Engineer: Which surface does this minibinder cover on its target, a histidine kinase from Alphaproteobacteria?

Target sequence: MTPYLPLLSVTVGAILATTGGFISGRLAARVEQRRRARFAATIGREVLASLQHVVVLLNDVHDRGDPFGRLTMRLIRSARREVELYERNREAMFEVGDDELRFQLHDLMTRLAITLDFLIDESQDKESEVARHAVAMAEAFDVFQRHCADIAPMIGRLQRHI

Starting binder: MSEEDKEEVKKLLKEYYKLYRELMELARKYSPRLAELLEAIHKEVEEKKRKGELTPSYLRGVISMQKFWMPRMKRREREAEEEEEGEEG

Modelled complex:
């Protein structure tokens, strides 16, 4: 038995422990990244599902001929609050693992926010002529409804990433 | 305003009156709030007509708004007719 055997064992053990620590650290980081990506997709899906629920109610009220009355505007503001929830979680939303999905989700939420903000602001403007005001509200709501058609497909795409 | 614009206003005004009559009939029956809005707009249209202030852009906007509401009121009418048929059955 040579005096070098204990030293060789310690050296091999240090190499194995270092290698194992590196591999374990890489696996932990990958697992954490996937967890954040699934969480981001879950938040996006939940916000869109809540928003879609509000939009269904909003369209039902509007289709009954409530031309931007109290209930319609309450639902428009409620839809805006759902979009605000997305906006407050935007940093987490960068963790969505598909770049195209992430871009399209952000684009949709931006289009919804802009049209909802316009509807809210226009509803408070008392200086417009009656016809101009009514036309502006109808045109903006029509644009908003067209954007809302993208909600259900986006929910489906986000669900596939959870 | 050009002679082309004056002729376009006449054309658009005919379309406006046709849509107004049809939409108001539905709105009076199914949405009093819409009927009030349409009446207010109609008064504004008649005032601008009297003053010679109608423009093609203004009338196209009003007609676009009428065309936005027309299918919605027709859907409301169908739903009301279906509810009556279901209750009788």
């Amino acid at each position: 038995m040579t005096p070098y055997l204990p030293l060789l064992s310690v050296t091999v053990g240090a190499i194995l422990a270092t290698t194992g620590g590196f591999i374990s650290g890489r696996l932990a980081a990958r697992v954490e990244q996937r967890r954040r990506a699934r969480f981001a997709a879950t938040i996006g899906r939940e916000v869109l599902a809540s928003l879609q629920h509000v939009v269904v109610l909003l369209n039902d009220v509007h289709d009954r001929g409530d031309p931007f009355g109290r209930l319609t505007m309450r639902l428009i503001r409620s839809a805006r609050r759902e979009v605000e929830l997305y906006e407050r979680n935007r940093e987490a939303m960068f963790e969505v693992g598909d770049d195209e999905l992430r871009f399209q989700l952000h684009d949709l939420m931006t289009r919804l926010a802009i049209t909802l903000d316009f509807l809210i602001d226009e509803s408070q403007d008392k200086e417009s002529e009656v016809a101009r005001h009514a036309v502006a509200m109808a045109e903006a709501f029509d644009v908003f409804q067209r954007h809302c058609a993208d909600i259900a497909p986006m929910i489906g795409r986000l669900q596939r990433h959870i | 305003m050009s002679e082309e614009d004056k002729e376009e206003v006449k054309k658009l005004l005919k379309e406006y009156y046709k849509l107004y009559r049809e939409l108001m009939e539905l709105a009076r029956k199914y949405s009093p709030r819409l009927a009030e809005l349409l009446e207010a707009i109609h008064k504004e249209v008649e005032e601008k007509k009297r003053k010679g202030e109608l423009t093609p852009s203004y009338l196209r906007g009003v007609i676009s708004m009428q065309k936005f509401w027309m299918p919605r009121m027709k859907r409301r009418e169908r739903e009301a007719e279906e509810e009556e048929e279901g209750e009788e059955g």

Analyst: It spans two neighboring target patches: a helix end and loop from His62 to Pro67, and a mostly helical stretch from Glu129 to Gln145. The binder's second and third helices cover a nonpolar center, with salt bridges around the rim. The structures are modeled, so every effect on binding is a prediction rather than a measurement.

Engineer: What does G61L do in the binder's third helix?

Analyst: It ranks about level with the start, which is kept. Glycine only grazes target Val135, while leucine rests against it and target Arg132. Binder Met65 and Trp69 lose some packing, which may cancel the gain.

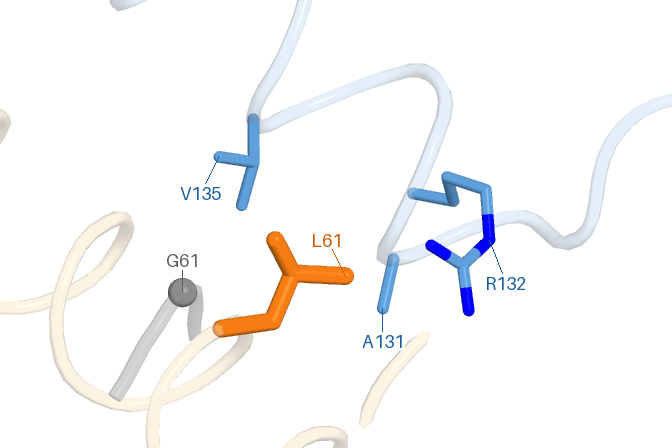
Binder replacement G61L, with the old residue gray, the new one orange, and target Ala131, Arg132 and Val135 blue. Here and below, any dashes link polar atoms that lie close in one sampled model; the description keeps to bonds found in a majority of the models.

Engineer: And L34Y, in the second helix?

Analyst: That variant is a far poorer predicted binder. Leucine lies against target Pro67, and with tyrosine there is no reliable placement of the binder. The larger, hydroxyl-bearing ring may not fit beside that loop.

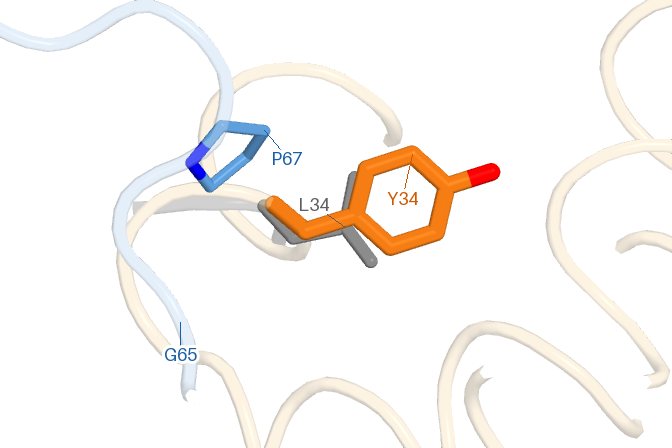
Binder replacement L34Y with target Gly65 and Pro67.

Engineer: How about R72M, in the third helix?

Analyst: It ranks far lower. Arginine forms a salt bridge with target Asp63 and a hydrogen bond with target Gln145. The variant's pose is uncertain, but uncharged methionine probably leaves this polar edge without a partner.

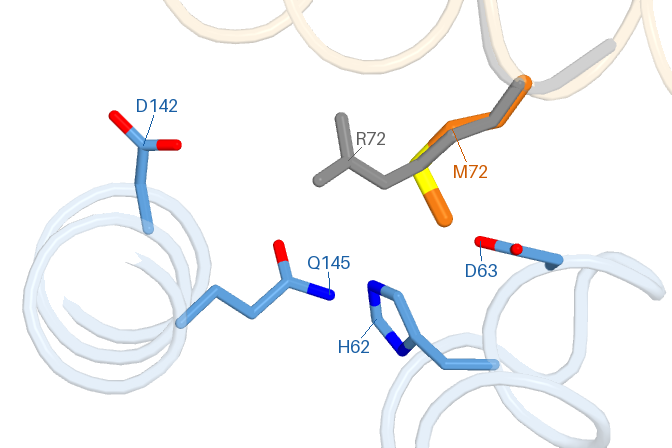
Binder replacement R72M with target His62, Asp63, Asp142 and Gln145.

Engineer: What about R33Q together with R72K?

Analyst: The pair strongly outperforms the start in silico and becomes the best design so far. In the second helix, binder Gln33 gives up arginine's salt bridge to target Asp66 but still touches Pro67. Binder Lys72 keeps the bridge to target Asp63, loses the Gln145 hydrogen bond and settles against His62. A slimmer positive group may suit this spot, though the credit could belong to either replacement.

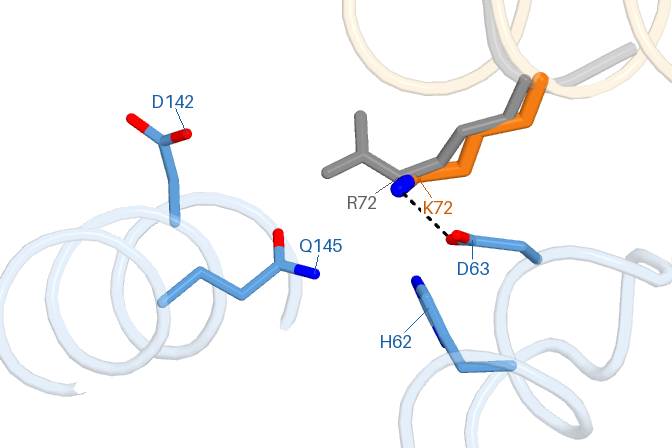
Binder replacement R72K with target His62, Asp63, Asp142 and Gln145.

Engineer: From that design, what do Y58E and K72R do?

Analyst: They are computed to be highly unfavorable. In the third helix, binder Tyr58 covers target Ala131, a poor partner for charged glutamate. Restoring arginine might also disturb the fit against target His62, but without a dependable pose both ideas are inferences.

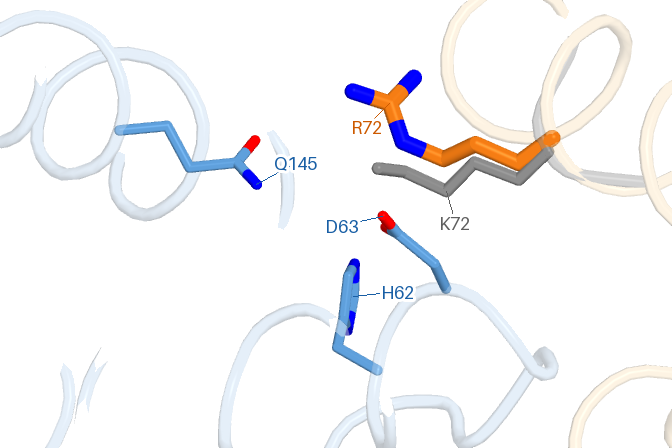
Binder replacement K72R with target His62, Asp63 and Gln145.

Engineer: And Q33F with E44F, both in the second helix?

Analyst: This variant is far inferior by the score, and its placement is unclear. Binder Gln33 touches target Pro67, while binder Glu44 hydrogen-bonds to the backbone of target Val130 and Ala131. Phenylalanine cannot make those bonds, which may matter more than relieving repulsion from target Glu129.

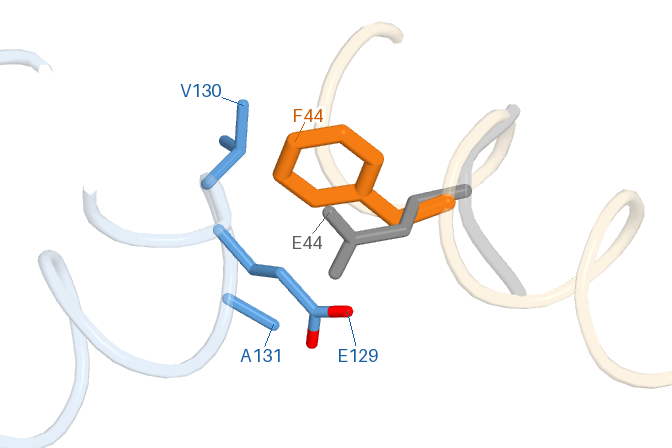
Binder replacement E44F with target Glu129, Val130 and Ala131.

Engineer: How do R75K and R76E fare, farther along the third helix?

Analyst: They rank much lower, with no trustworthy pose. Binder Arg75 pairs with target Asp63, and binder Arg76 lies against target Arg64, bonding to its backbone. Lysine shortens the reach, while glutamate cannot donate that bond and may be repelled by the nearby acid.

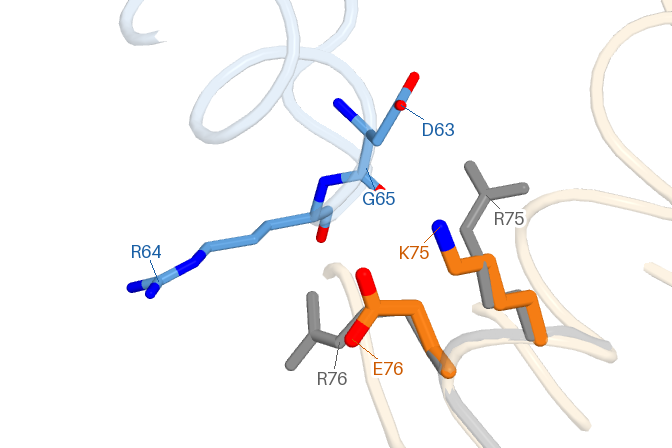
Binder replacements R75K and R76E with target Asp63, Arg64 and Gly65.

Engineer: What does K48R do in the second helix?

Analyst: It underperforms badly in silico. Lysine forms a salt bridge with target Glu129, and although arginine keeps the charge, the variant has no convincing placement. The contacts don't explain so large a drop.

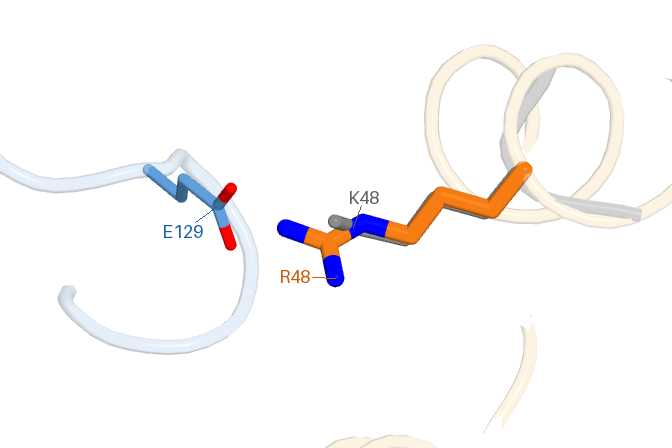
Binder replacement K48R with target Glu129.

Engineer: And I41V, in the same helix?

Analyst: It is a better predicted binder and is carried forward. Isoleucine contacts target Val130 and Ala131. Valine, one carbon smaller, keeps the latter contact, and binder Trp69 now reaches target Phe68. Less bulk may let the helices seat more comfortably.

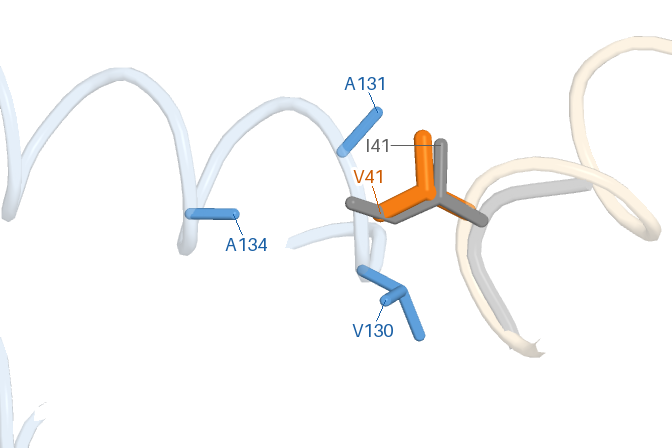
Binder replacement I41V with target Val130, Ala131 and Ala134.

Engineer: What happens with V62E, in the third helix?

Analyst: It ranks far below the best design so far. Valine just brushes target Ala131 and Val135. The new pose is unreliable, but pressing a charge against those nonpolar residues probably strips away water without offering a partner.

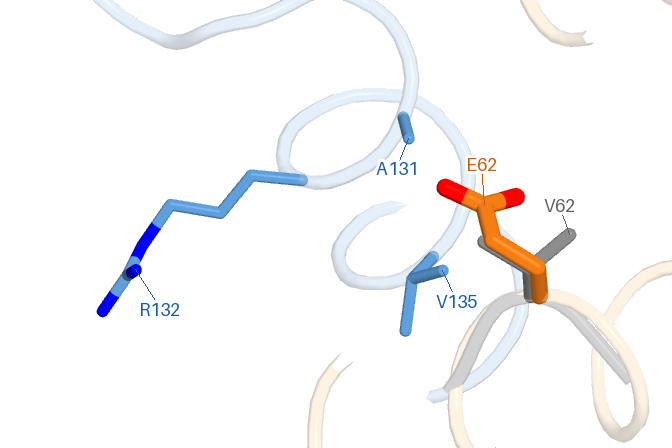
Binder replacement V62E with target Ala131, Arg132 and Val135.

Engineer: How about F68G with W69K?

Analyst: That is computed to be very unfavorable, leaving no clear pose. In the third helix, binder Phe68 covers target His62, Ala138, Phe141 and Asp142, while binder Trp69 covers target His62, Gly65, Pro67 and Phe68. Losing both rings probably removes central packing, and glycine may also loosen the helix.

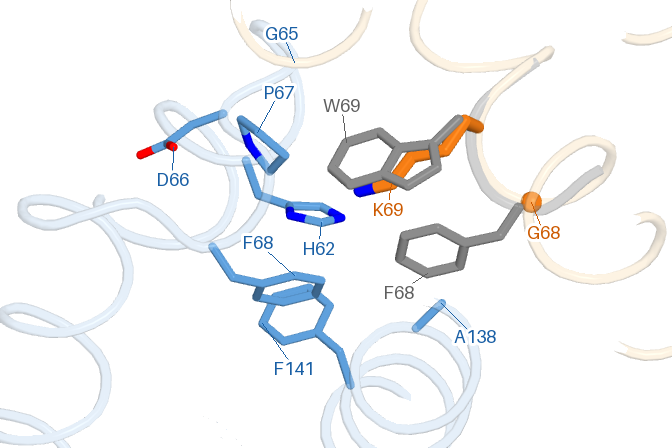
Binder replacements F68G and W69K with target His62, Pro67, Phe68, Ala138 and Phe141.

Engineer: And M73K with R75Y, in that helix too?

Analyst: The variant is much inferior by the score. Binder Met73 skims target Asp63 through Gly65, and binder Arg75 bridges to that aspartate, but neither new residue holds a contact. Around target Pro67, binder Leu34 gains contact while Gln33 and Leu37 lose it, and binder Trp69 leaves target Gly65. The loop seems less well held.

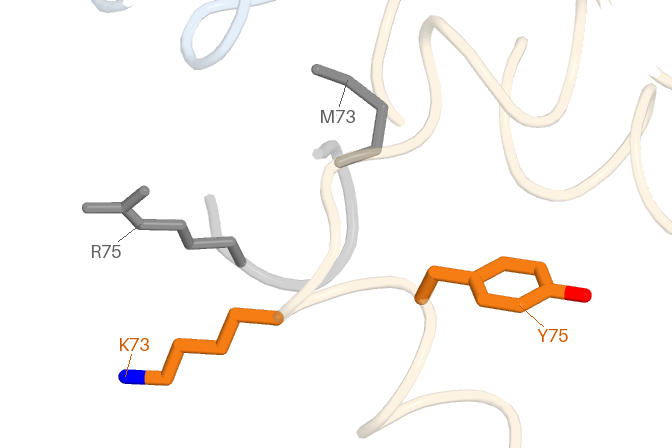
Binder replacements M73K and R75Y, with no target residue drawn.

Engineer: What do E44G and F68W do?

Analyst: Together they make a far poorer predicted binder, with uncertain placement. Glycine removes the side chain that bonds to the backbone of target Val130 and Ala131. Tryptophan may be too large for phenylalanine's site by target Ala138 and Phe141. Either could be responsible.

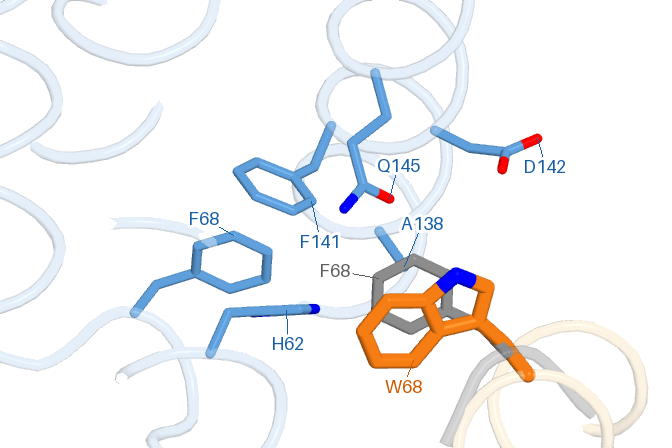
Binder replacement F68W with target His62, Ala138, Phe141 and Asp142.

Engineer: And S31L, in the loop before the second helix?

Analyst: It is roughly neutral by the score, so serine stays. Leucine trades serine's hydrogen bond to the backbone of target Gly65 for wider packing over target Arg64, Gly65 and Pro67. Other contacts shift both ways, and the changes may balance.

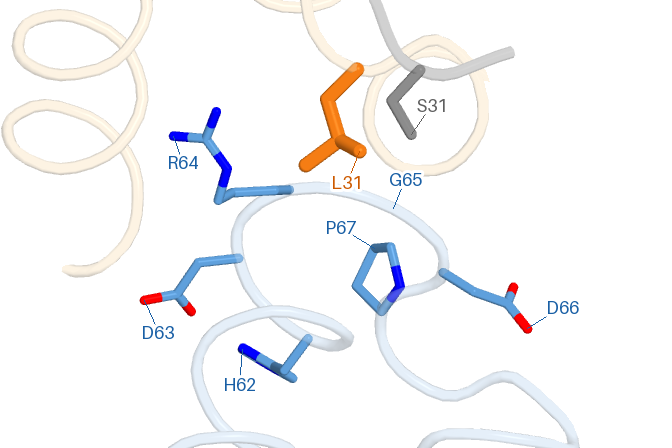
Binder replacement S31L with target residues His62 through Pro67.

Engineer: What about M65Q with W69R, in the third helix?

Analyst: They rank far lower, with no reliable pose. Binder Met65 covers target Ala134 and Val135, and binder Trp69 lies along the target loop around Pro67. Polar and charged substitutes probably suit these largely nonpolar surfaces poorly.

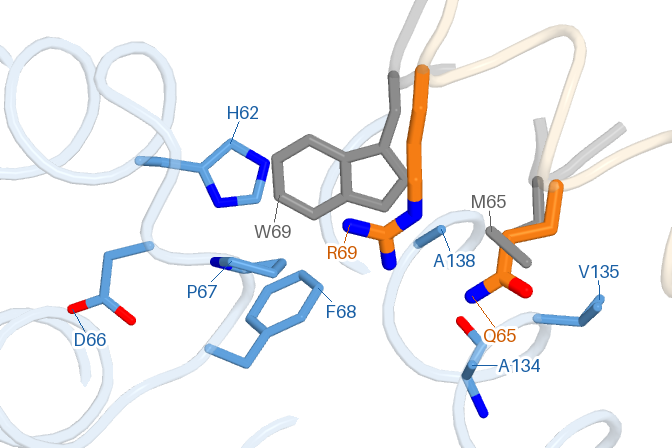
Binder replacements M65Q and W69R with target His62, Pro67, Ala134 and Val135.

Engineer: How do P32E and V62I fare?

Analyst: They rank higher, giving a new best design so far. Binder Ile62 sits against target Ala131, which valine only brushes. Binder Glu44, Met65 and Trp69 gain packing with target Ala131, Ala138 and Asp66, respectively, although the tryptophan leaves target Phe68 and binder Arg75 loses its salt bridge. Binder position 32, at the start of the second helix, has no stable contact either way. Fuller nonpolar packing is a plausible cause, but no variant separates the two replacements.

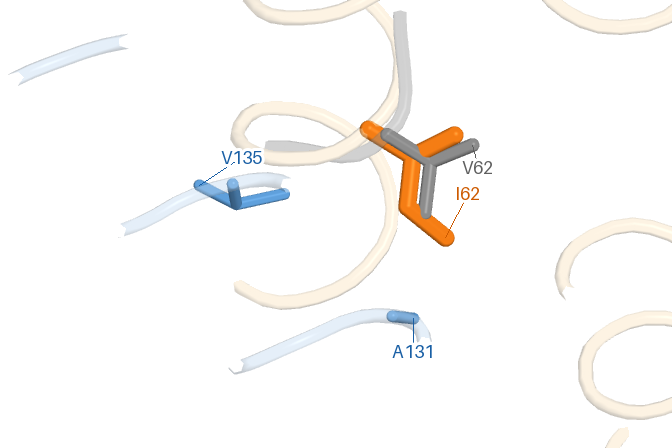
Binder replacement V62I with target Ala131 and Val135.

Engineer: What about Q33W with I62Y?

Analyst: They underperform severely in silico, and the pose is doubtful. Binder Gln33 and Ile62 rest against target Pro67 and Ala131, respectively. Large rings at either spot may push the surfaces apart.

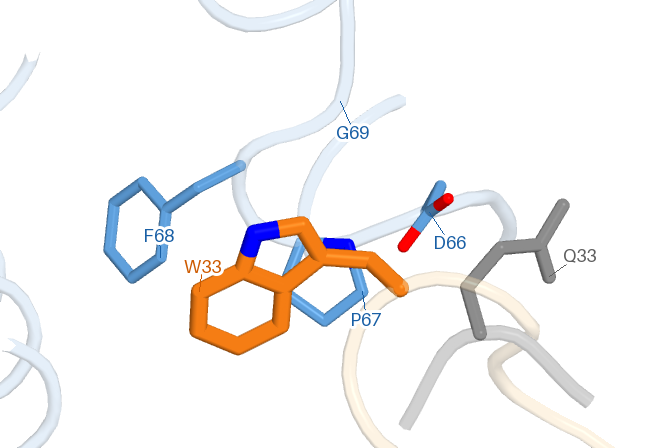
Binder replacement Q33W with target Asp66, Pro67, Phe68 and Gly69.

Engineer: What do A40L and K72R do?

Analyst: The variant ranks lower and is not kept. In the second helix, leucine touches target Val130 just as alanine does. Binder Arg72 keeps the hydrogen bond that lysine now makes to target Gln145, but loses the packing on His62 and the salt bridge to Asp63. Binder Arg75 regains its own bridge, apparently without compensating, though leucine's bulk may also contribute.

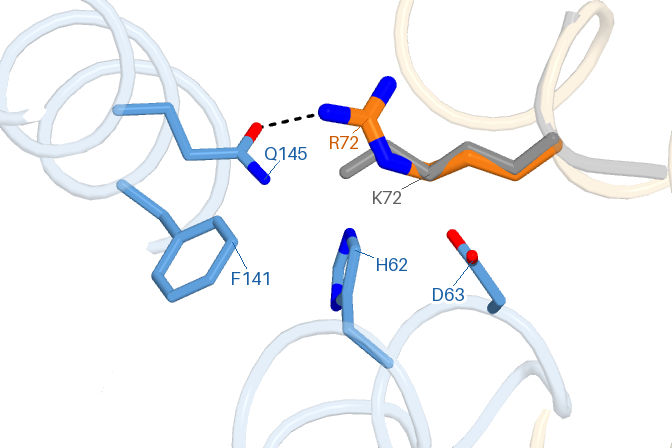
Binder replacement K72R with target His62, Asp63, Phe141 and Gln145.

Engineer: Which design is best overall?

Analyst: The one carrying P32E, R33Q, I41V, V62I and R72K. It ranks far above the start, and its interface is predicted with confidence.

Final binder: MSEEDKEEVKKLLKEYYKLYRELMELARKYSEQLAELLEAVHKEVEEKKRKGELTPSYLRGIISMQKFWMPKMKRREREAEEEEEGEEG

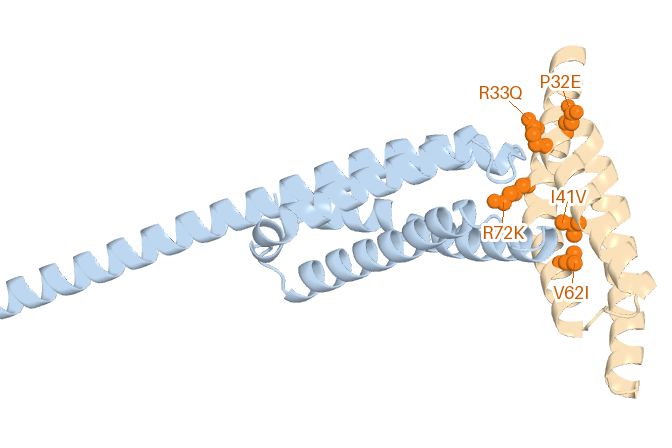
The final complex, with the target pale blue, the binder pale orange and the side chains that differ from the start as orange spheres.

Engineer: So what does this target want from a binder?

Analyst: The predictions favor a closely fitted nonpolar center. Binder Leu37, Val41, Tyr58, Ile62 and Met65 cover the target helix around Ala131 and Ala134, while binder Phe68 and Trp69 supply rings near target His62. At the rim, they favor binder Lys72 facing target Asp63, binder Lys48 facing target Glu129, and hydrogen bonds to the target backbone from binder Glu44 and Arg76.

They disfavor tyrosine at binder position 34, arginine at 48, glutamate at 62 and methionine at 72. Paired replacements also suggest avoiding large rings at binder position 33 and positive charges at 69. Shape appears to matter alongside charge, since even a conservative replacement can sharply lower predicted binding.